# Tracing a minibinder's interface with an aldehyde dehydrogenase family protein

The starting design was a 78-residue minibinder directed at an aldehyde dehydrogenase family protein from Pseudonocardiaceae.

Target: MRGSGETTRTLAAEAARHGVRVLAHADGGGVLYVDTAADPALATELLVTGLDRLGVCNRVNLLLVAHDVSEALYDELLRAVEQRGITISLPPHDHPLGHEWALDDGREATVTVSRAAGPADAARVASHETPGLAATIVTADAAAATEFLDAYTGTGGFWNASTRLLDGFKLRRVPETGINVDHVPGPRGPVTFEDLYLRQYVVVPVDKL

Starting design: SKYYVLRIEQFRTPEAARRRVREVRRAYREEIARLERELRRNGERADEYRARIARVARFERTLRLNPKGAVVVPGFLI

The predicted pose of the binder on its target:
Amino acid sequence: MRGSGETTRTLAAEAARHGVRVLAHADGGGVLYVDTAADPALATELLVTGLDRLGVCNRVNLLLVAHDVSEALYDELLRAVEQRGITISLPPHDHPLGHEWALDDGREATVTVSRAAGPADAARVASHETPGLAATIVTADAAAATEFLDAYTGTGGFWNASTRLLDGFKLRRVPETGINVDHVPGPRGPVTFEDLYLRQYVVVPVDKL
Amino acid sequence: SKYYVLRIEQFRTPEAARRRVREVRRAYREEIARLERELRRNGERADEYRARIARVARFERTLRLNPKGAVVVPGFLI
Repeated sequence: MRGSGETTRTLAAEAARHGVRVLAHADGGGVLYVDTAADPALATELLVTGLDRLGVCNRVNLLLVAHDVSEALYDELLRAVEQRGITISLPPHDHPLGHEWALDDGREATVTVSRAAGPADAARVASHETPGLAATIVTADAAAATEFLDAYTGTGGFWNASTRLLDGFKLRRVPETGINVDHVPGPRGPVTFEDLYLRQYVVVPVDKL
Repeated sequence: SKYYVLRIEQFRTPEAARRRVREVRRAYREEIARLERELRRNGERADEYRARIARVARFERTLRLNPKGAVVVPGFLI
């Protein structure tokens, strides 16, 4: 069993590098899922700000809209994209849903749009049909947010928050409490590095915790 | 601060994940006990210590295993 002290400090450093390593090696493209319970103004805001820099890996690259979203909101979202001079790729697609437009010379000003049956379906698409850098759900329904975030397997899951936060996200090793849980001494020591994989980060609004 | 960042920690076995939850929960409870001792000794700063205790207690309540068996560890504000 691994001990404490020096070994524990090494474990904390290795865990931090695992988080950074995952971000450094992930292919790009943010997914924005507009759920049936989305606030329309927030959905539009996150879409527009997610497209304000088309050359970055965490931009909105795929817009998923729930089937049950009103036609009015769907049309508003598409209009907001078109008003910025951005081309919309609509079904049927002749490219993967996760095609990264930021890397496509001459077609950077493009976003893919598709539909999803709900939070689990959207999370599946974002996890398996895109490179899995970042995905956000826009919803007022905490159960839908939990369902999406629990199902998503990519690097950064977000609720009512821009995927652009991933690049501007500064990873501090000291938690808000000031307690370094990666350095937790005890009679039997902490769990070893062989047992731990850091899988993802999840970003939620402070008023929802 | 508008958001909390949570870390999702995957372990090779369910037993390792459960052990991780117990270890982190113990660390939070020990910190609360420490802060409660400081509160008793530093009455002039009582509001400061009470706020810190409440924050750690909230983090303890957030610490959990998710349905996939991964450990949800509270972390940072951004």

The binder's first strand lay along target residues Tyr197 to Val204, pairing with them through backbone hydrogen bonds. Its two helices and its tail met the target loop running from Arg172 to Val184. Nothing was tested at the bench: all structures and effects on binding are a model's predictions.

Each mutant was built on the baseline, the best design up to that point. Residues numbered up to 78 are the binder's, and higher numbers are the target's.

## 1. R7Q + I8Y

In the first strand, Arg7 formed a salt bridge with target Asp182 and rested on Tyr201. Ile8 paired with the backbone of Gln200 and touched Val202.

The modelled interaction got much stronger, and this mutant became the baseline. Gln7 traded the salt bridge for a hydrogen bond to target Arg199, while Tyr8 kept the isoleucine's contacts. The binder also repositioned, taking Glu9 away from the like-charged Asp182. A neutral amide may suit a site flanked by both charges, but neither substitution could be credited alone.

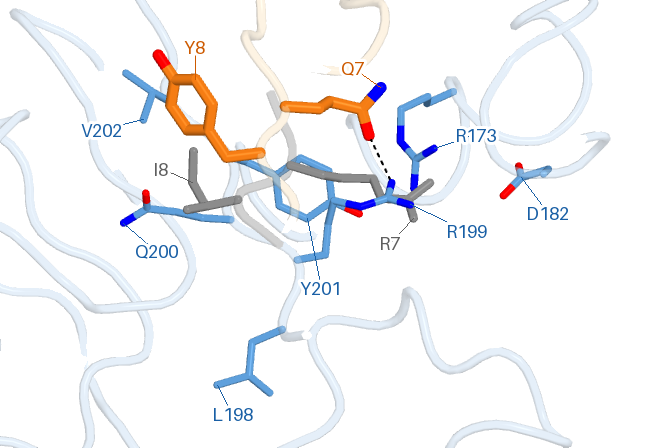
I8Y and R7Q near target Asp182, Arg199, Gln200 and Val202, with old side chains gray, new ones orange and target residues blue. Each close-up shows one of several predicted models, with close polar atoms joined by dashes; a bond that most other predictions lack is treated as absent in the text.

## 2. Y3Q + R12A

Tyr3 covered a hydrophobic target patch made of Ala161, Leu165, Val203, Val204 and Pro205. Arg12, in the loop after the strand, lay against Phe193.

By the model, this mutant was far less likely to bind. Ala12 still reached Phe193, but Gln3 lost Val204 and Pro205. A slim, polar side chain was probably a poor cover for that patch.

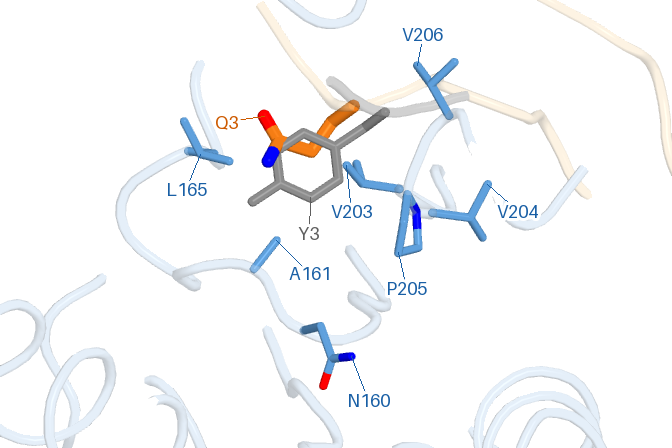
Y3Q beside target Ala161, Leu165, Val203 and Pro205.

## 3. F11W + E23K

Phe11 sat against target Asp195 and Tyr197, while Glu23, in the first helix, only grazed the loop from Gly186 to Arg188.

The pair was inferior by the score. Trp11 kept the same partners and Lys23 hydrogen-bonded to the backbone of Gly186, but the salt bridge from Glu9 to target Arg199 disappeared. The larger ring may have disturbed the strand, or the lysine may have been unwelcome near Arg188.

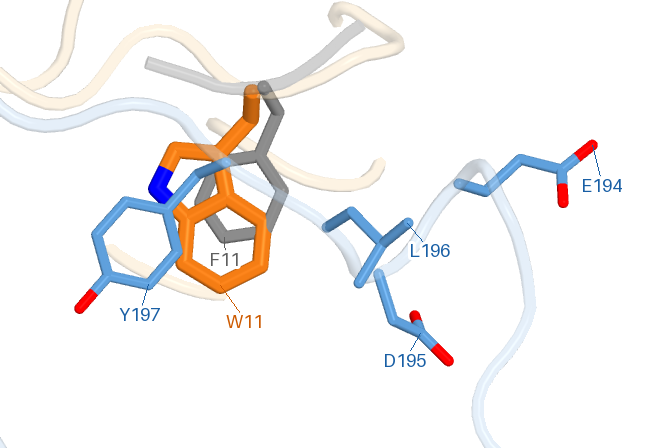
F11W next to target Asp195, Leu196 and Tyr197.

## 4. R12L + R26Y

Arg12 touched target Phe193, and Arg26, in the first helix, stood close to another positive charge, target Arg188.

The modelled interaction was essentially unchanged, so the baseline stayed. In a shifted pose, Leu12 kept Phe193 and Tyr26 made no lasting contact. Removing the charge pairing brought no evident benefit. Arginine also seemed dispensable at position 12, which cast more suspicion on Y3Q in mutant 2.

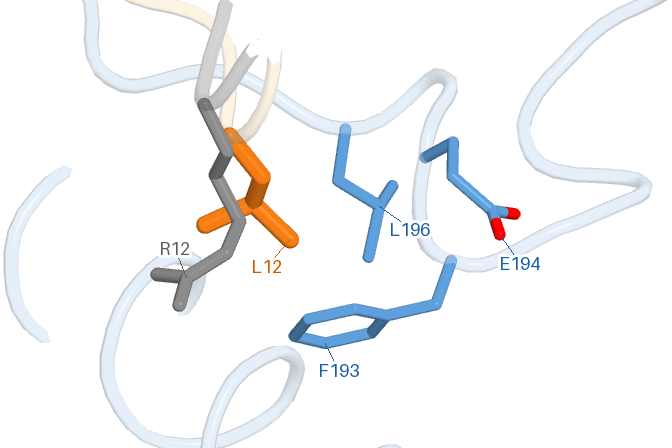
R12L near target Phe193, Glu194 and Leu196.

## 5. Y8F + I78D

Tyr8 paired with target Gln200 and leaned on Val202. Ile78, the last residue, brushed Val203.

Binding became far less likely by the model, which could not place the binder reliably. The mutant had both lost a hydroxyl and gained a charge near a hydrophobic residue, and with no trustworthy contacts these could not be separated.

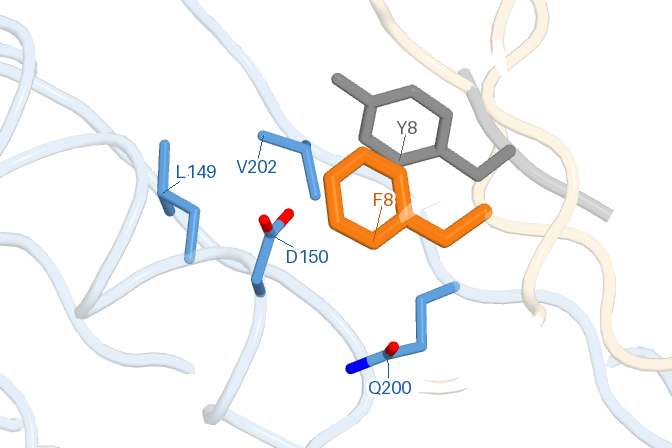
Y8F among target Leu149, Asp150, Gln200 and Val202.

## 6. L6T + I78D

Leu6 met target Val202 with both its backbone and its side chain, and Ile78 lay at the edge of Val203.

By the score, this mutant was level with the baseline and was not kept. The binder moved, Thr6 retained only the backbone bond, and Asp78 had no consistent partner. Threonine favors strands, which may have been enough. Since Asp78 was tolerated here, Y8F became the likelier cause of the previous loss, although the baseline's contacts did not show why.

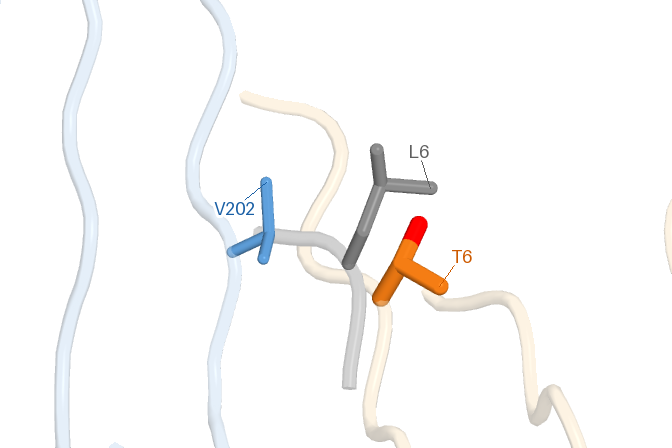
L6T opposite target Val202.

## 7. L6P + P74Y

Leu6 was hydrogen-bonded to the backbone of target Val202, while Pro74, in the tail, made only glancing contact with Val181.

The modelled interaction weakened sharply, and no dependable pose emerged. Proline lacks the amide hydrogen used in strand pairing, so it plausibly broke what threonine had preserved. Replacing the rigid Pro74 could also have unsettled the tail.

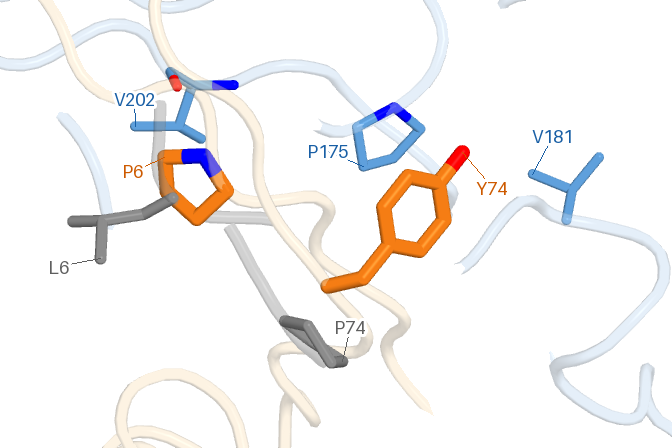
L6P and P74Y with target Pro175, Val181 and Val202.

## 8. E9D + V24I

Glu9 touched target Tyr197 and formed a salt bridge with Arg199. Val24, in the first helix, rested on Val184.

The mutant was about as likely to bind, by the model, and the baseline stood. Asp9 kept both interactions, and Ile24 switched to target Val181. Each substitution preserved the original chemistry, which probably explained the tolerance.

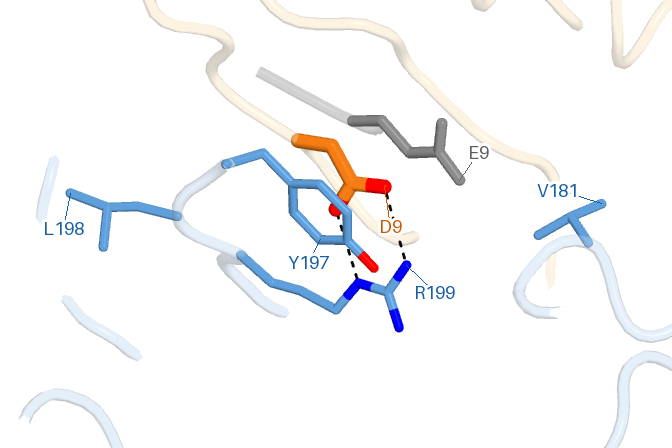
E9D beside target Tyr197 and Arg199.

## 9. Y3I + R26H

Tyr3 spanned the target patch from Ala161 and Leu165 to Pro205, and Arg26 was near target Arg188.

This combination proved far inferior by the score. The binder slid, Ile3 held only Val203, and His26 found no regular partner. Because Arg26 had been replaced without cost in mutant 4, position 3 was the likelier cause. With both glutamine and isoleucine falling short, the patch seemed to need a broad ring, beyond mere hydrophobicity.

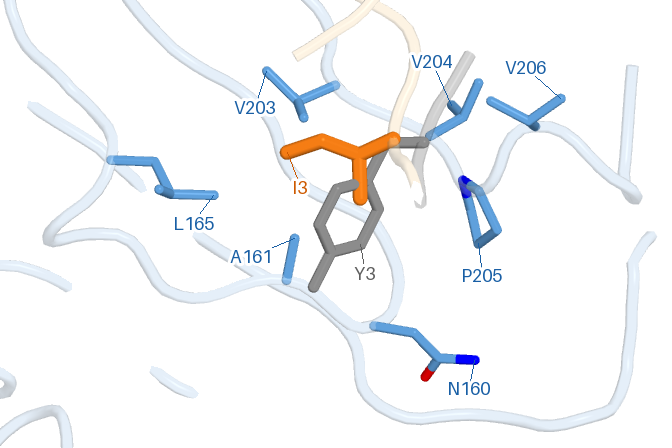
Y3I facing target Ala161, Leu165, Val203 and Pro205.

## 10. R20D + I78V

Arg20 reached from the first helix to hydrogen-bond with the backbone of target Pro185. Ile78 made its marginal contact with Val203.

The model rated binding far less likely and gave no credible placement. Position 78 had already accepted aspartate, so R20D was the main suspect. Aspartate is short and cannot donate a hydrogen bond to a backbone carbonyl as arginine does.

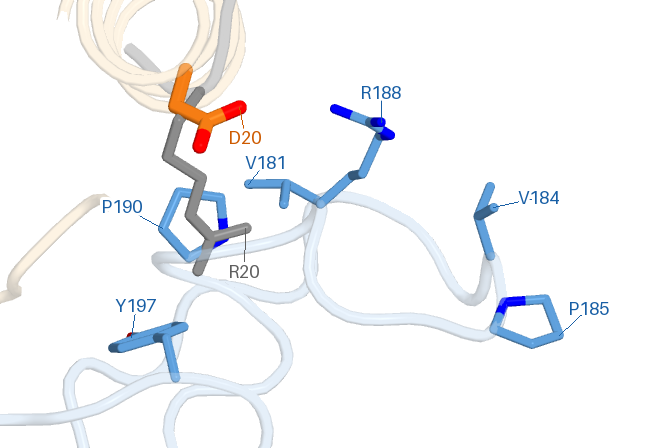
R20D near target Val181, Val184, Pro185 and Arg188.

## 11. Y4F + A27L

Tyr4 paired with the backbone of target Val204 and lay against Leu209. Ala27, in the first helix, touched Pro185.

The modelled interaction got weaker. Phe4 and Leu27 kept those partners, although Tyr8 lost side-chain contact with target Gln200. The contacts offered no clear explanation, and either the missing hydroxyl or the added bulk could have mattered.

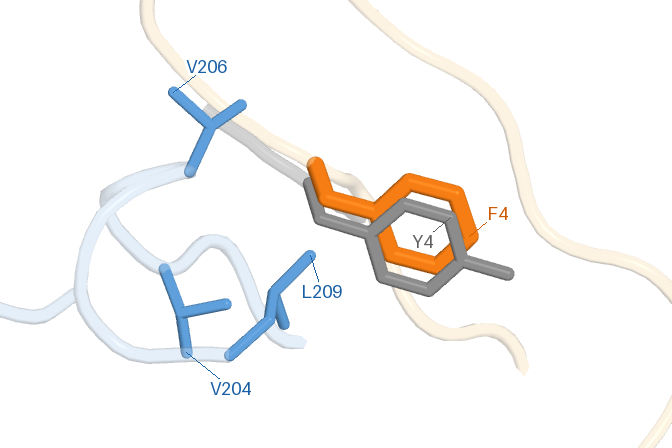
Y4F with target Val204, Val206 and Leu209.

## 12. V5A + L77I

Val5, in the first strand, rested on target Tyr201 and Val203, while Leu77, in the tail, only skimmed Val206.

The result was superior by the score and became the baseline. The binder resettled with Ala5 against target Arg173. Ile77 formed a backbone hydrogen bond with Val174 and nestled against it and Glu176, while Tyr4 gained Glu176 and Val206. A smaller residue at position 5 may have made room for this loop, and the strand-favoring isoleucine may have helped the tail pair with it. Their separate effects were unknown.

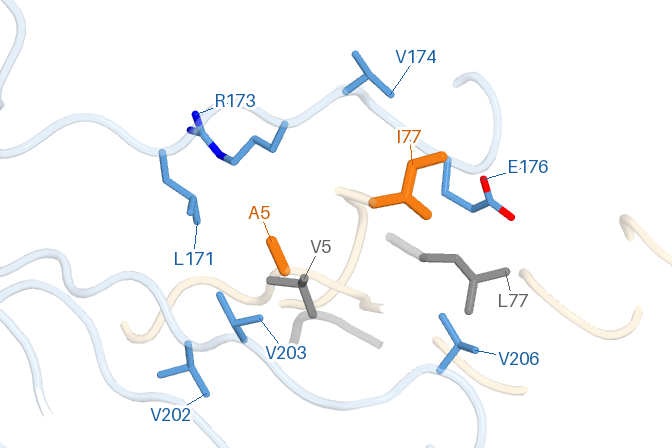
V5A and L77I around target Arg173, Val174, Glu176 and Val203.

## 13. Y4H + E36R

Tyr4 now touched target Glu176, Val206 and Leu209 while pairing with Val204. Glu36, in the first helix, had no stable contact with the target.

A much weaker modelled interaction followed. His4 kept only the backbone bond, and Ala5 lost target Arg173. Since Arg36 also stayed off the interface, the smaller, more polar ring at position 4 was the probable cause.

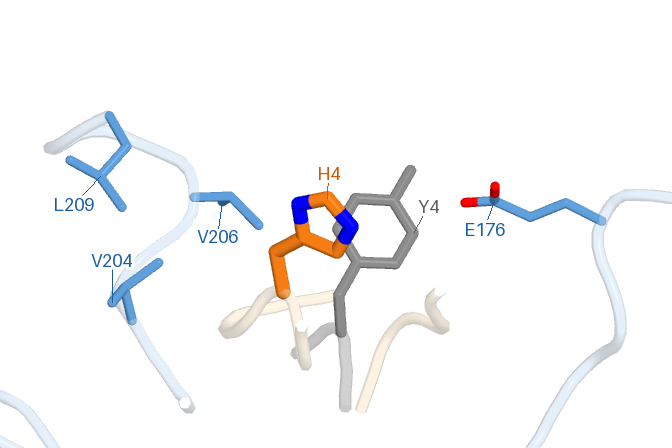
Y4H amid target Glu176, Val204, Val206 and Leu209.

## 14. Y4H + V24M

Tyr4 again started with its contacts to target Glu176, Val204, Val206 and Leu209. Val24 sat just within reach of Val181 and Val184.

This mutant was much less likely to bind, by the model. Met24 settled on Val181, but His4 lost Glu176 and Leu209, and Gln7 lost a hydrogen bond to target Asp182. Two large losses with different partner substitutions strengthened the case against histidine.

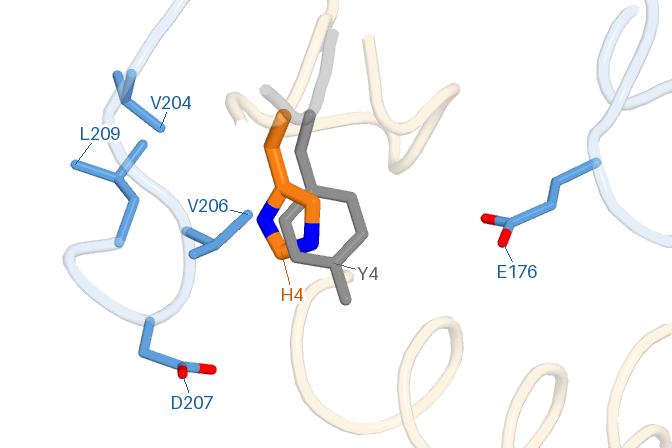
Y4H with target Glu176, Val206, Asp207 and Leu209.

## 15. Y8T + R20I

In this baseline, Tyr8 lay against target Leu149, Asp150 and Val202, hydrogen-bonded to Asp150 and paired with Gln200. Arg20 bonded to the backbone of Val181.

By the score, the mutant was greatly inferior. The binder changed position, Thr8 kept only the strand pairing, and Ile20 lost touch with the target. Both sites had given up a long hydrogen-bond donor, a plausible cause that also fitted mutants 5 and 10.

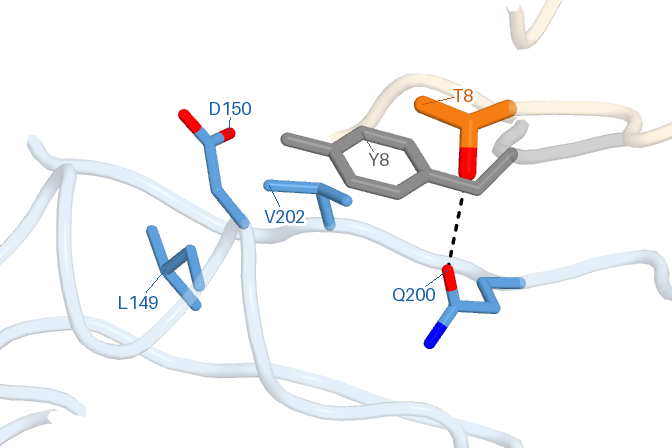
Y8T near target Leu149, Asp150, Gln200 and Val202.

## 16. E9Q + N66Q

Glu9 lay against target Leu196 and Arg199, close to the like-charged Asp182. Asn66, in the second strand, touched Asp150.

The modelled interaction became far weaker. Gln9 kept Leu196 but lost Arg199, Gln66 drew back from Asp150, and Gln7 lost a hydrogen bond to target Arg173. Given that aspartate had been tolerated at position 9, attraction to Arg199 may have outweighed repulsion from Asp182, though N66Q could have contributed.

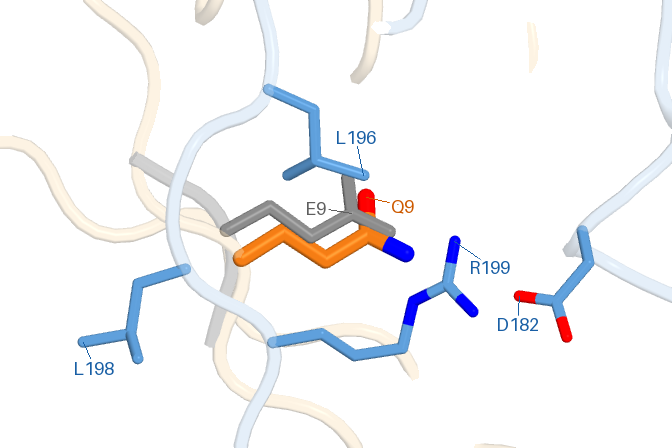
E9Q among target Asp182, Leu196 and Arg199.

## The final design

Mutant 12 was the best overall. It carried V5A + R7Q + I8Y + L77I and was far superior to the start by the score, with a confidently predicted interface.

Final design: SKYYALQYEQFRTPEAARRRVREVRRAYREEIARLERELRRNGERADEYRARIARVARFERTLRLNPKGAVVVPGFII

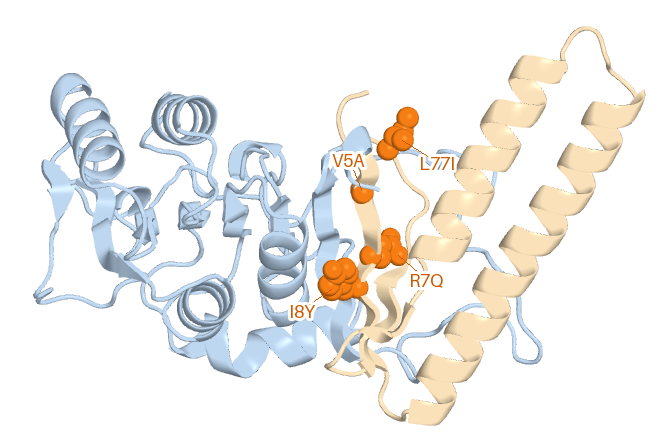
The whole final complex, with the target pale blue, the binder pale orange and side chains that differ from the start as orange spheres.

## What this target wants from a binder

The predictions favored an unbroken binder strand paired with target Tyr197 to Val204, carrying three tyrosines. Tyr3 covered the patch around target Leu165 and Pro205, Tyr4 reached Glu176, Val206 and Leu209, and Tyr8 bonded to Asp150. The model also preferred a neutral amide at binder position 7, an acid at position 9 near target Arg199, and a long donor at position 20 for the target's loop backbone. A small residue at 5 together with isoleucine at 77 suited the target loop from Arg173 to Glu176. Binder positions 12, 26 and 78 appeared more permissive.

The predictions argued against smaller replacements for the three tyrosines, even phenylalanine at 4 or 8, and against proline in the paired strand, neutralizing position 9 or losing Arg20. Because all substitutions came in pairs, each single-position preference remained an inference.